# Antibody mutations at a mixed polar and nonpolar site on an ACT domain

A surface that mixes hydrocarbon side chains, charged groups and exposed backbone poses a matching problem: a binder must cover nonpolar patches while replacing the hydrogen bonds that buried polar groups lose to water. The target here, an ACT domain-containing protein from Candidatus Micrarchaeota, presents such a surface to an antibody Fv. All structures and binding outcomes are computed, and none has been tested experimentally.

Target sequence: MKELLVLAKDRIGLLADLSYALGQENVNIESISADTMGDKAVIHLVVSDEKKGKEILERRGFIVLSSDAMVVKVIDRPGELAKVARTLSDAKVNIKNVQLVTKERNIALYLFRVDNVKKASSLLKGYM

Starting design: VH: QVQLVQSGAEVKKPGASVKVSCKASGYIFDIHWIHWVRQAPGQGLEWIGKILPYSGYTHFNQKFEDRATLTVDRSTSTVYMELSSLRSEDTAVYYCAKAWENDLDYWGQGTTVTVSS VL: DIQMTQSPSSLSASVGDRVTITCRTSGNIHGFLAWYQQKPGKAPKLLIYNANSLEDAVPSRFSGSGSGTDYTLTISSLQPEDFATYYCQHYYDLPSTFGGGTKVEIK

In silico complex, binder last:
């Protein structure tokens, strides 16, 4: 079973609404966890029907990240993003795209797209 | 500051196509929905569809599904709405609007499209 | 498609009046409703989202309430700048649809 990674605005009732949308069309949540930073939430889901679940969530305006995506928390200081990028390149993980999602205090949340998410996630688990 | 700047007014003949641009700035373009809504003269608002620049995912109002196309150029932070097989009933102001989910928090200035023979 | 019935279609009011606009839906929209203000020649402006959440920089005289199929926008004390047309929008299911509008005029 493949994890769905959802990016959303953090708000009251967020998880309830997400769960309701899936349940109405008979998609069970097998596993769910959420992490918040500023006004953003990152939701990790395992569902009974991944393709149907993604379609339901996108219809309701949720952002379902692609299978080559990961979310990385980085200290917002010069050189810290470069350290993450170097860690990946040293392990021969190609970075397709990096995008700043949000900042809060001294932490920045980045969306990375990579050619090997499993390897990248193992290398960067202290940043996730 | 969030801005959505749309292309200028268009005059078209029935059967033609129109392509309206919406250039975004002041926010993280890829991870916000762009919706398209139109308003015929003296009428209310009609939802056309939406696109997420991050993925290119689109959804359309069924009324427009076979005539409307939404595309994105991420390098210029621009969304395009194309409507084909134009009719006089398509005369309207066309708006793009930004959303984190589906509530349209910032709107473009609108693009007047006039379809007349 | 979920139909939005907005009432009244127009009303006349004086500065300081309490104004109430209703939006009724053909099916339960579970609070996924927004209210917009539109002035002539301008794009709509978001006032209320998720039925009762006030958009940033919108005056507190605006409030939203309701659930299920019945929703209300209230202006507690009408100001000169509030004379406009107001629209509700649901975004529970696709397509998203708008109410027919309520024109608020000076009397």
């Amino acid at each position: 079973m493949k994890e769905l990674l959802v990016l959303a605005k953090d708000r009251i009732g967020l998880l309830a609404d997400l769960s309701y949308a899936l349940g109405q069309e008979n998609v069970n949540i097998e596993s769910i966890s959420a992490d918040t930073m500023g006004d953003k939430a990152v939701i990790h889901l395992v569902v009974s029907d991944e393709k149907k679940g993604k379609e339901i969530l996108e219809r309701r305006g949720f952002i379902v990240l692609s299978s080559d995506a990961m979310v990385v928390k980085v200290i917002d200081r010069p050189g810290e993003l470069a350290k993450v990028a170097r860690t990946l390149s040293d392990a021969k993980v190609n970075i397709k795209n990096v995008q700043l999602v949000t900042k809060e205090r001294n932490i920045a949340l980045y969306l990375f797209r990579v050619d090997n998410v499993k390897k990248a996630s193992s290398l960067l688990k202290g940043y996730m | 500051q969030v801005q959505l700047v749309q292309s200028g007014a268009e005059v078209k003949k029935p059967g033609a196509s129109v392509k309206v641009s919406c250039k975004a700035s002041g926010y993280i373009f890829d991870i916000h929905w762009i919706h398209w809504v139109r308003q015929a003269p003296g009428q209310g608002l009609e939802w056309i569809g939406k696109i997420l620049p991050y993925s290119g995912y689109t959804h359309f109002n069924q009324k427009f599904e076979d005539r409307a196309t939404l595309t994105v150029d991420r390098s210029t932070s621009t969304v395009y709405m194309e409507l084909s097989s134009l009719r006089s009933e398509d005369t309207a102001v066309y708006y793009c609007a930004k959303a984190w989910e589906n509530d349209l928090d910032y709107w473009g200035q609108g693009t007047t499209v006039t379809v007349s023979s | 498609d979920i139909q939005m019935t907005q009432s009244p279609s127009s009303l006349s009011a004086s500065v300081g009046d309490r104004v109430t606009i209703t939006c009724r839906t053909s099916g339960n929209i579970h609070g996924f409703l927004a209210w917009y203000q539109q002035k002539p020649g301008k794009a709509p402006k978001l006032l209320i989202y998720n039925a009762n959440s006030l958009e940033d920089a919108v005056p507190s005289r605006f409030s939203g309430s309701g659930s299920g199929t019945d929703y209300t926008l209230t202006i507690s004390s009408l100001q000169p700048e509030d004379f406009a047309t107001y629209y509700c929008q649901h975004y529970y299911d696709l397509p998203s649809t708008f109410g027919g509008g309520t024109k608020v005029e000076i009397k």

HC and LC mark residues of the antibody's heavy and light chains, each numbered sequentially. The starting design is the first running best.

## 1. HC Leu52Arg

The HC Leu52Arg variant's predicted engagement with the target fades sharply. The original leucine rests against target Ile63, whereas the variant cannot be placed reliably. Arginine probably suits this hydrocarbon contact poorly, because its charged group is costly to remove from water. Leucine stays.

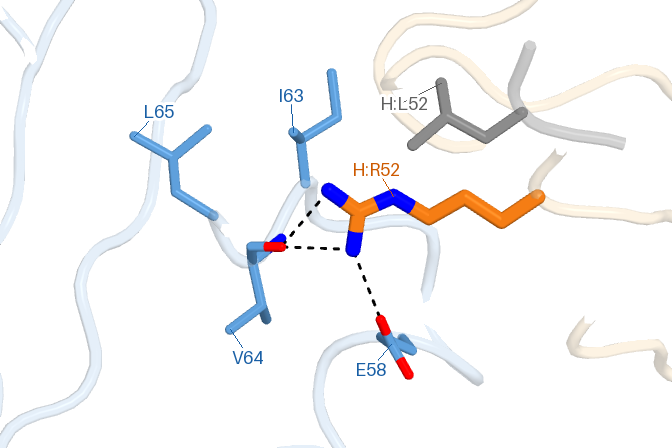
HC Leu52Arg, with the old side chain in gray, the new one in orange, and target Glu58, Ile63, Val64 and Leu65 in blue. Each close-up shows one of several predicted models, with close polar atoms joined by dashes; the text follows the consensus of the predictions, so the two can differ.

## 2. HC Ile31Arg

According to the prediction, the HC Ile31Arg variant binds far worse than the running best. Isoleucine lies against target Leu7 and Val101, both nonpolar strand residues. With arginine, no dependable binding geometry emerges, plausibly because this patch cannot compensate a buried charge. The mutation is discarded.

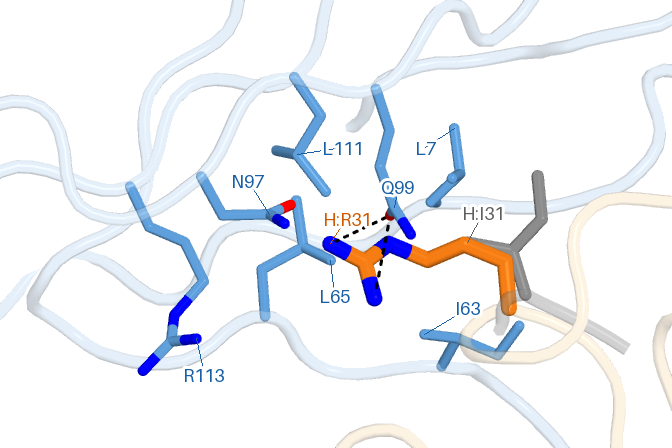
HC Ile31Arg with target Leu7, Ile63, Leu111 and Arg113.

## 3. HC Trp33Ile/HC Ile34Thr/LC His30Arg

With HC Trp33Ile/HC Ile34Thr/LC His30Arg in place, the target is predicted to be engaged about as well as by the running best. HC Ile33 still touches target Gly61 but loses tryptophan's hydrogen bond to that backbone. LC Arg30 likewise keeps contact with target Tyr20 without histidine's hydrogen bond. HC position 34 has no persistent target contact in either form. Neither hydrogen bond appears essential in this combination, but the mutations are not adopted.

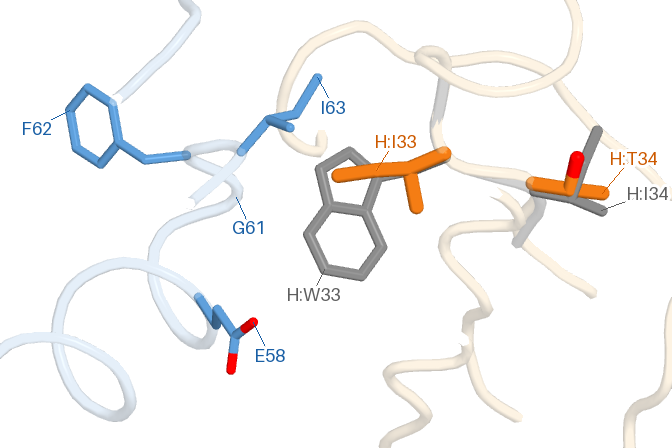
HC Trp33Ile/HC Ile34Thr with target Glu58, Gly61, Phe62 and Ile63.

## 4. HC Glu101Tyr/LC Leu94Ile

Set against the running best, HC Glu101Tyr/LC Leu94Ile is computed to bind far worse. Beforehand, HC Glu101 forms a salt bridge with target Arg11 and LC Leu94 touches target Arg59; the variant's contacts are uncertain. Neutral tyrosine cannot preserve the charge pair, a plausible cause, although isoleucine's different branching may contribute. Both mutations are dropped.

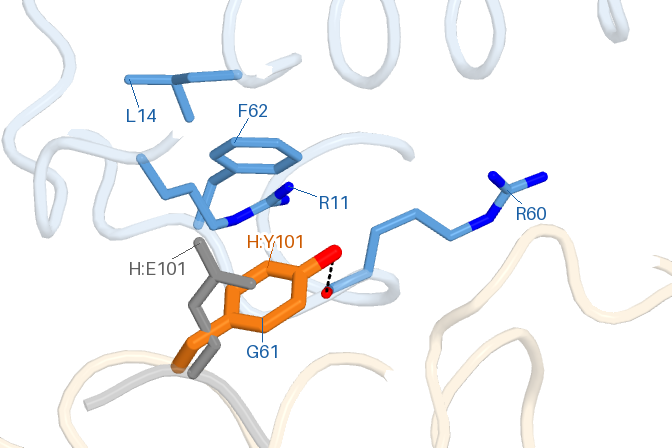
HC Glu101Tyr with target Arg11, Arg60, Gly61 and Phe62.

## 5. HC Leu52Arg/LC Tyr92Phe

Predicted affinity after HC Leu52Arg/LC Tyr92Phe stands far below that of the running best. LC Tyr92 lies against target Tyr20 and Arg60, hydrogen-bonds to Gln24, and bonds to Arg60 through its own backbone. Phenylalanine lacks the hydroxyl, but its effect is unclear: the variant has no trustworthy placement, and HC Leu52Arg already causes a large loss alone. Neither mutation is kept.

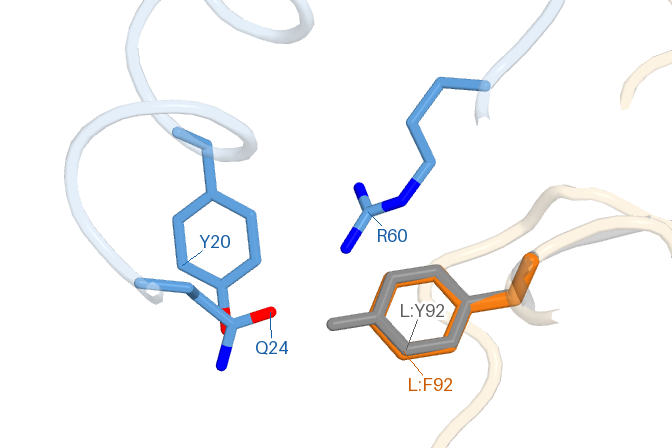
LC Tyr92Phe, laid onto the earlier design's pose, with target Tyr20, Gln24 and Arg60.

## 6. HC Tyr54Arg

The HC Tyr54Arg variant is expected to bind the target much worse. Tyrosine covers target Leu65, Ser66 and Leu111 and hydrogen-bonds to both the side chain and backbone of Ser66. The variant's orientation is unresolved, but a flexible, charged arginine presumably cannot reproduce this combination of ring packing and directed bonding. Tyrosine remains.

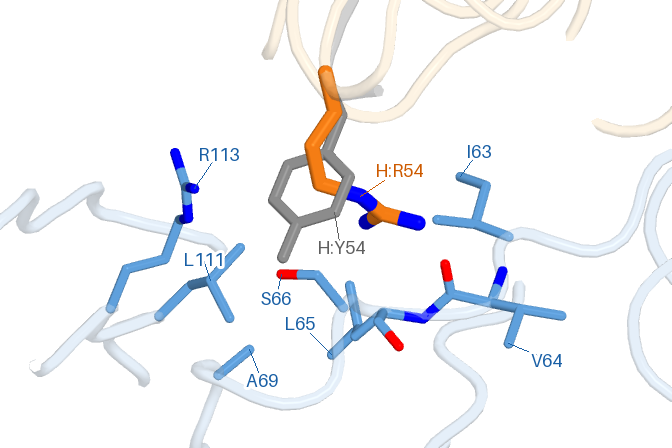
HC Tyr54Arg, superimposed on the earlier design's pose, with target Leu65, Ser66, Leu111 and Arg113.

## 7. HC Tyr57Glu/LC Asp93Gly

The HC Tyr57Glu/LC Asp93Gly variant's modelled engagement weakens greatly. HC Tyr57 sits against target Glu58, while LC Asp93 makes no lasting target contact. No reliable complex emerges after mutation. Repulsion between the glutamates is a reasonable inference, though glycine could also loosen the LC loop. The pair is set aside.

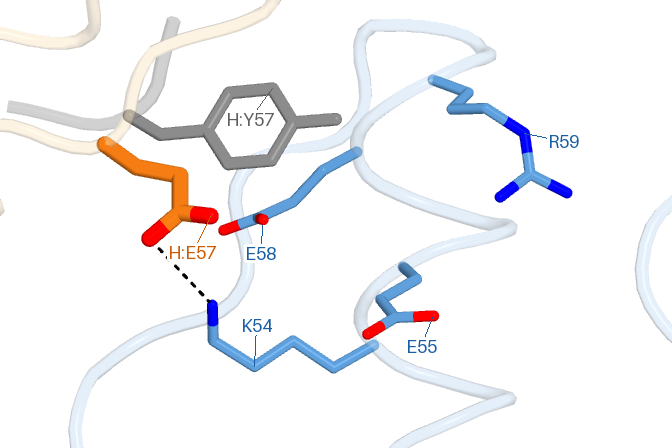
HC Tyr57Glu with target Lys54, Glu55, Glu58 and Arg59.

## 8. HC Tyr54Ser/LC Leu94Tyr

The prediction has HC Tyr54Ser/LC Leu94Tyr binding far worse than the running best. The new contacts cannot be assigned. Serine retains a hydroxyl but is probably too short to replace tyrosine against target Leu65, Ser66 and Leu111. The larger LC side chain near target Arg59 may share responsibility. Neither mutation carries forward.

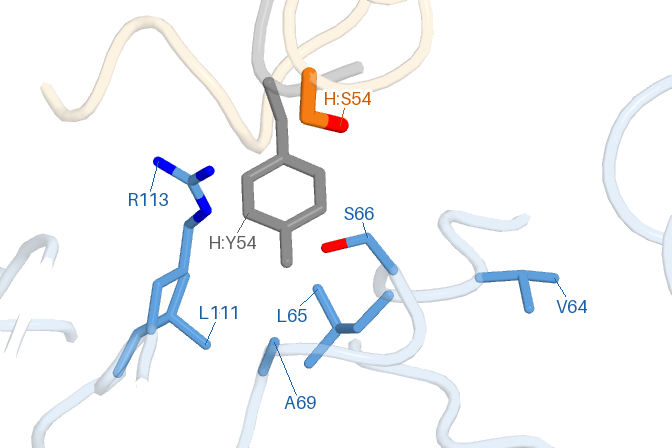
HC Tyr54Ser with target Leu65, Ser66 and Leu111.

## 9. HC Trp33Ser/HC His59Gln/LC Leu94Trp

With HC Trp33Ser/HC His59Gln/LC Leu94Trp in place, predicted engagement is far poorer than for the running best. The mutations alter the contact with target Gly61 together with the histidine and leucine that touch target Arg59, leaving the binding mode uncertain. Serine may lose packing that isoleucine preserves in design 3, or the new tryptophan may crowd its site. The starting design remains the running best.

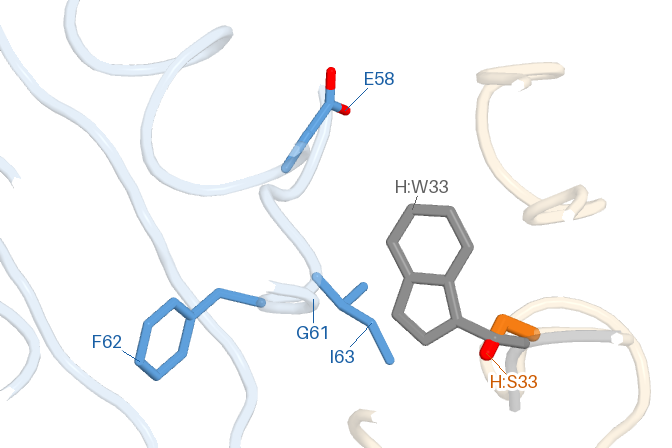
HC Trp33Ser with target Glu58, Gly61, Phe62 and Ile63.

## 10. HC Ile31Leu

Computed affinity after HC Ile31Leu stands above that of the running best. Leucine keeps the contact with target Leu7 and exchanges Val101 for Ile63. Moving the branch point outward preserves size and nonpolar character, unlike arginine in design 2, so the gain probably reflects shape. This design becomes the running best.

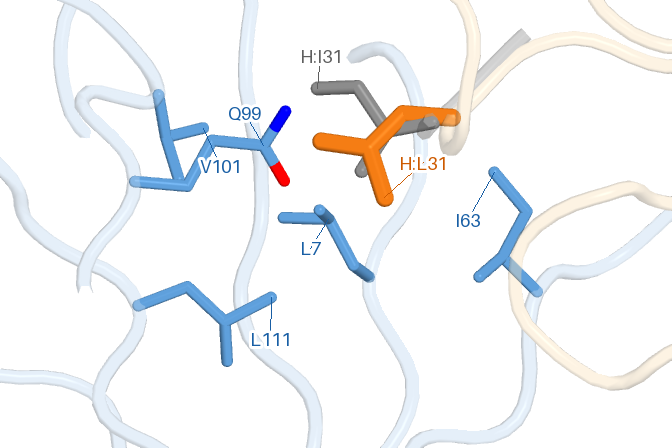
HC Ile31Leu with target Leu7, Ile63, Val101 and Leu111.

## 11. LC Phe32Leu

The LC Phe32Leu variant is predicted to bind the target better. Phenylalanine rests on target Asp17, which leucine only grazes. Withdrawing a nonpolar ring might leave the carboxylate better hydrated, but the contacts alone do not explain the gain. The mutation joins HC Ile31Leu in the running best.

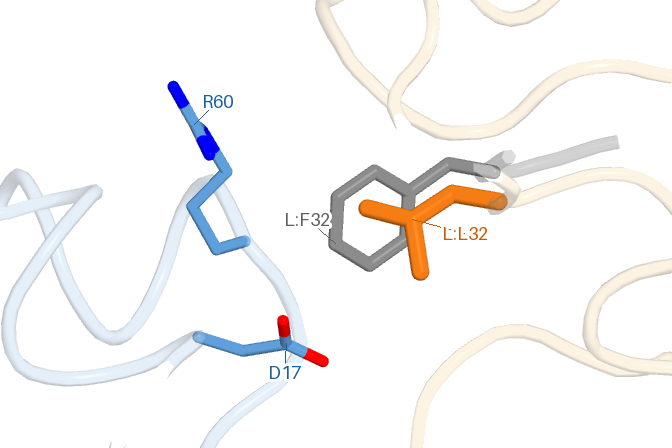
LC Phe32Leu with target Asp17 and Arg60.

## 12. HC Ile28Thr/HC Asp30Leu/HC Trp100Phe

The HC Ile28Thr/HC Asp30Leu/HC Trp100Phe variant's predicted engagement intensifies. HC Thr28 keeps contact with target Gln99 and trades Val101 packing for a hydrogen bond to the Leu100 backbone. HC Leu30 settles against target Gln99, which aspartate scarcely reaches in the running best. HC Phe100 retains target Leu7, Ala8, Lys40 and Ile63 and picks up Lys9.

Elsewhere, HC Leu31 gains contact with target Leu111, HC Glu101 hydrogen-bonds to the target Lys9 backbone, and HC Arg74 no longer lies near the like-charged target Arg113. No single mutation can be credited, and all three carry forward.

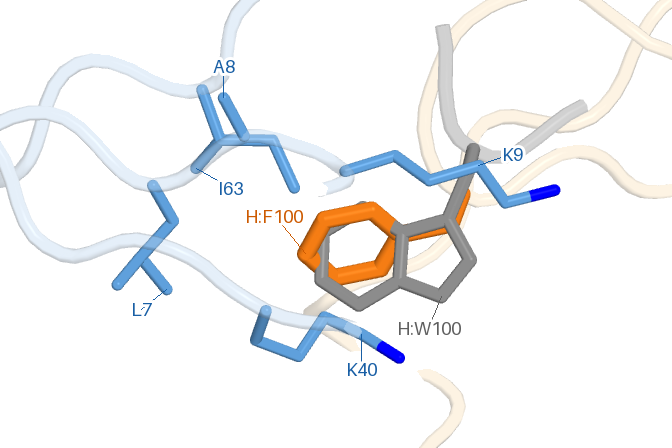
HC Trp100Phe with target Leu7, Ala8, Lys9, Lys40 and Ile63.

## 13. HC Leu30Glu/LC Leu94Phe

Compared with the running best, HC Leu30Glu/LC Leu94Phe is computed to bind better. HC Glu30 maintains packing against target Gln99 and adds a hydrogen bond to it. LC Phe94 extends leucine's contact with target Arg59 to Arg60. A carboxylate suits an amide partner, and aromatic rings often lie favorably against arginine, so either mutation could help. Both are retained.

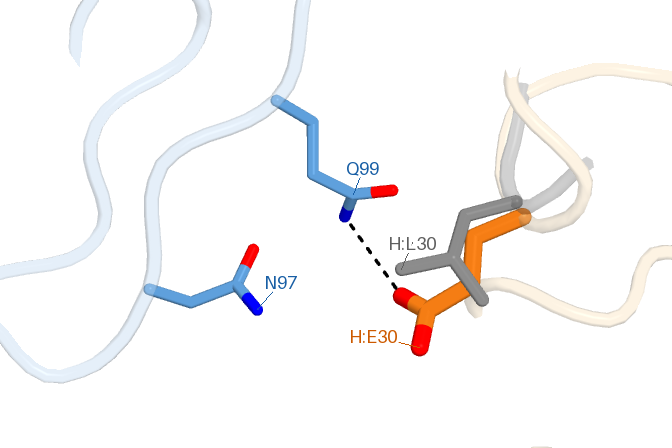
HC Leu30Glu with target Asn97 and Gln99.

## 14. HC Tyr54Met

Modelled affinity after HC Tyr54Met falls far below that of the running best. Methionine keeps contact with target Leu65 but loses the packing on Ser66 and Leu111 and the hydrogen bonds to Ser66. Hydrophobicity alone therefore seems insufficient here, and tyrosine stays.

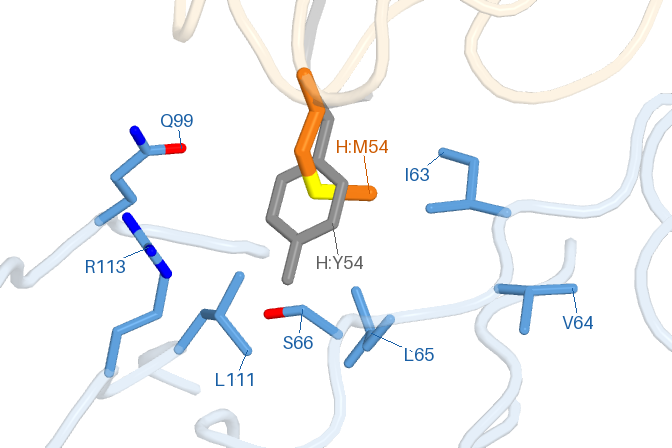
HC Tyr54Met with target Leu65, Ser66 and Leu111.

## The final design and the target's preferences

Design 13 is the overall best, with a confidently modelled interface and predicted binding far better than at the start. It carries HC Ile28Thr/Asp30Glu/Ile31Leu/Trp100Phe and LC Phe32Leu/Leu94Phe.

Final design: VH: QVQLVQSGAEVKKPGASVKVSCKASGYTFELHWIHWVRQAPGQGLEWIGKILPYSGYTHFNQKFEDRATLTVDRSTSTVYMELSSLRSEDTAVYYCAKAFENDLDYWGQGTTVTVSS VL: DIQMTQSPSSLSASVGDRVTITCRTSGNIHGLLAWYQQKPGKAPKLLIYNANSLEDAVPSRFSGSGSGTDYTLTISSLQPEDFATYYCQHYYDFPSTFGGGTKVEIK

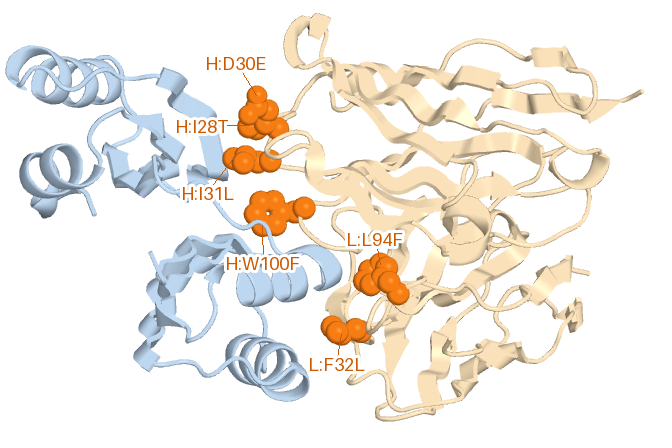
The final complex, with the target in pale blue, the binder in pale orange and side chains that differ from the start as orange spheres.

The predictions favor nonpolar side chains over the target's hydrophobic patch: HC Leu31 on Leu7, Val101 and Leu111, HC Leu52 on Ile63, and an aromatic at HC position 100 beside Leu7 and Ile63. At HC position 54 they favor tyrosine, which combines packing with hydrogen bonds to target Ser66.

Around this patch, the favored design supplies polar partners. HC Thr28, Trp33, Lys50, Glu101 and Asn102 bond to the target backbone, HC Glu30 bonds to target Gln99, and HC Asp103 forms a salt bridge with target Lys9. Rings at HC positions 57 and 59 and LC positions 92 and 94 cover target Arg59 and Arg60, while leucine is preferred to phenylalanine at LC position 32.

The predictions argue most clearly against arginine at HC positions 31, 52 and 54, and methionine at HC position 54. Serine at HC position 33 or 54, glutamate at HC position 57 and tyrosine at HC position 101 also warrant caution, although each appears only alongside other mutations.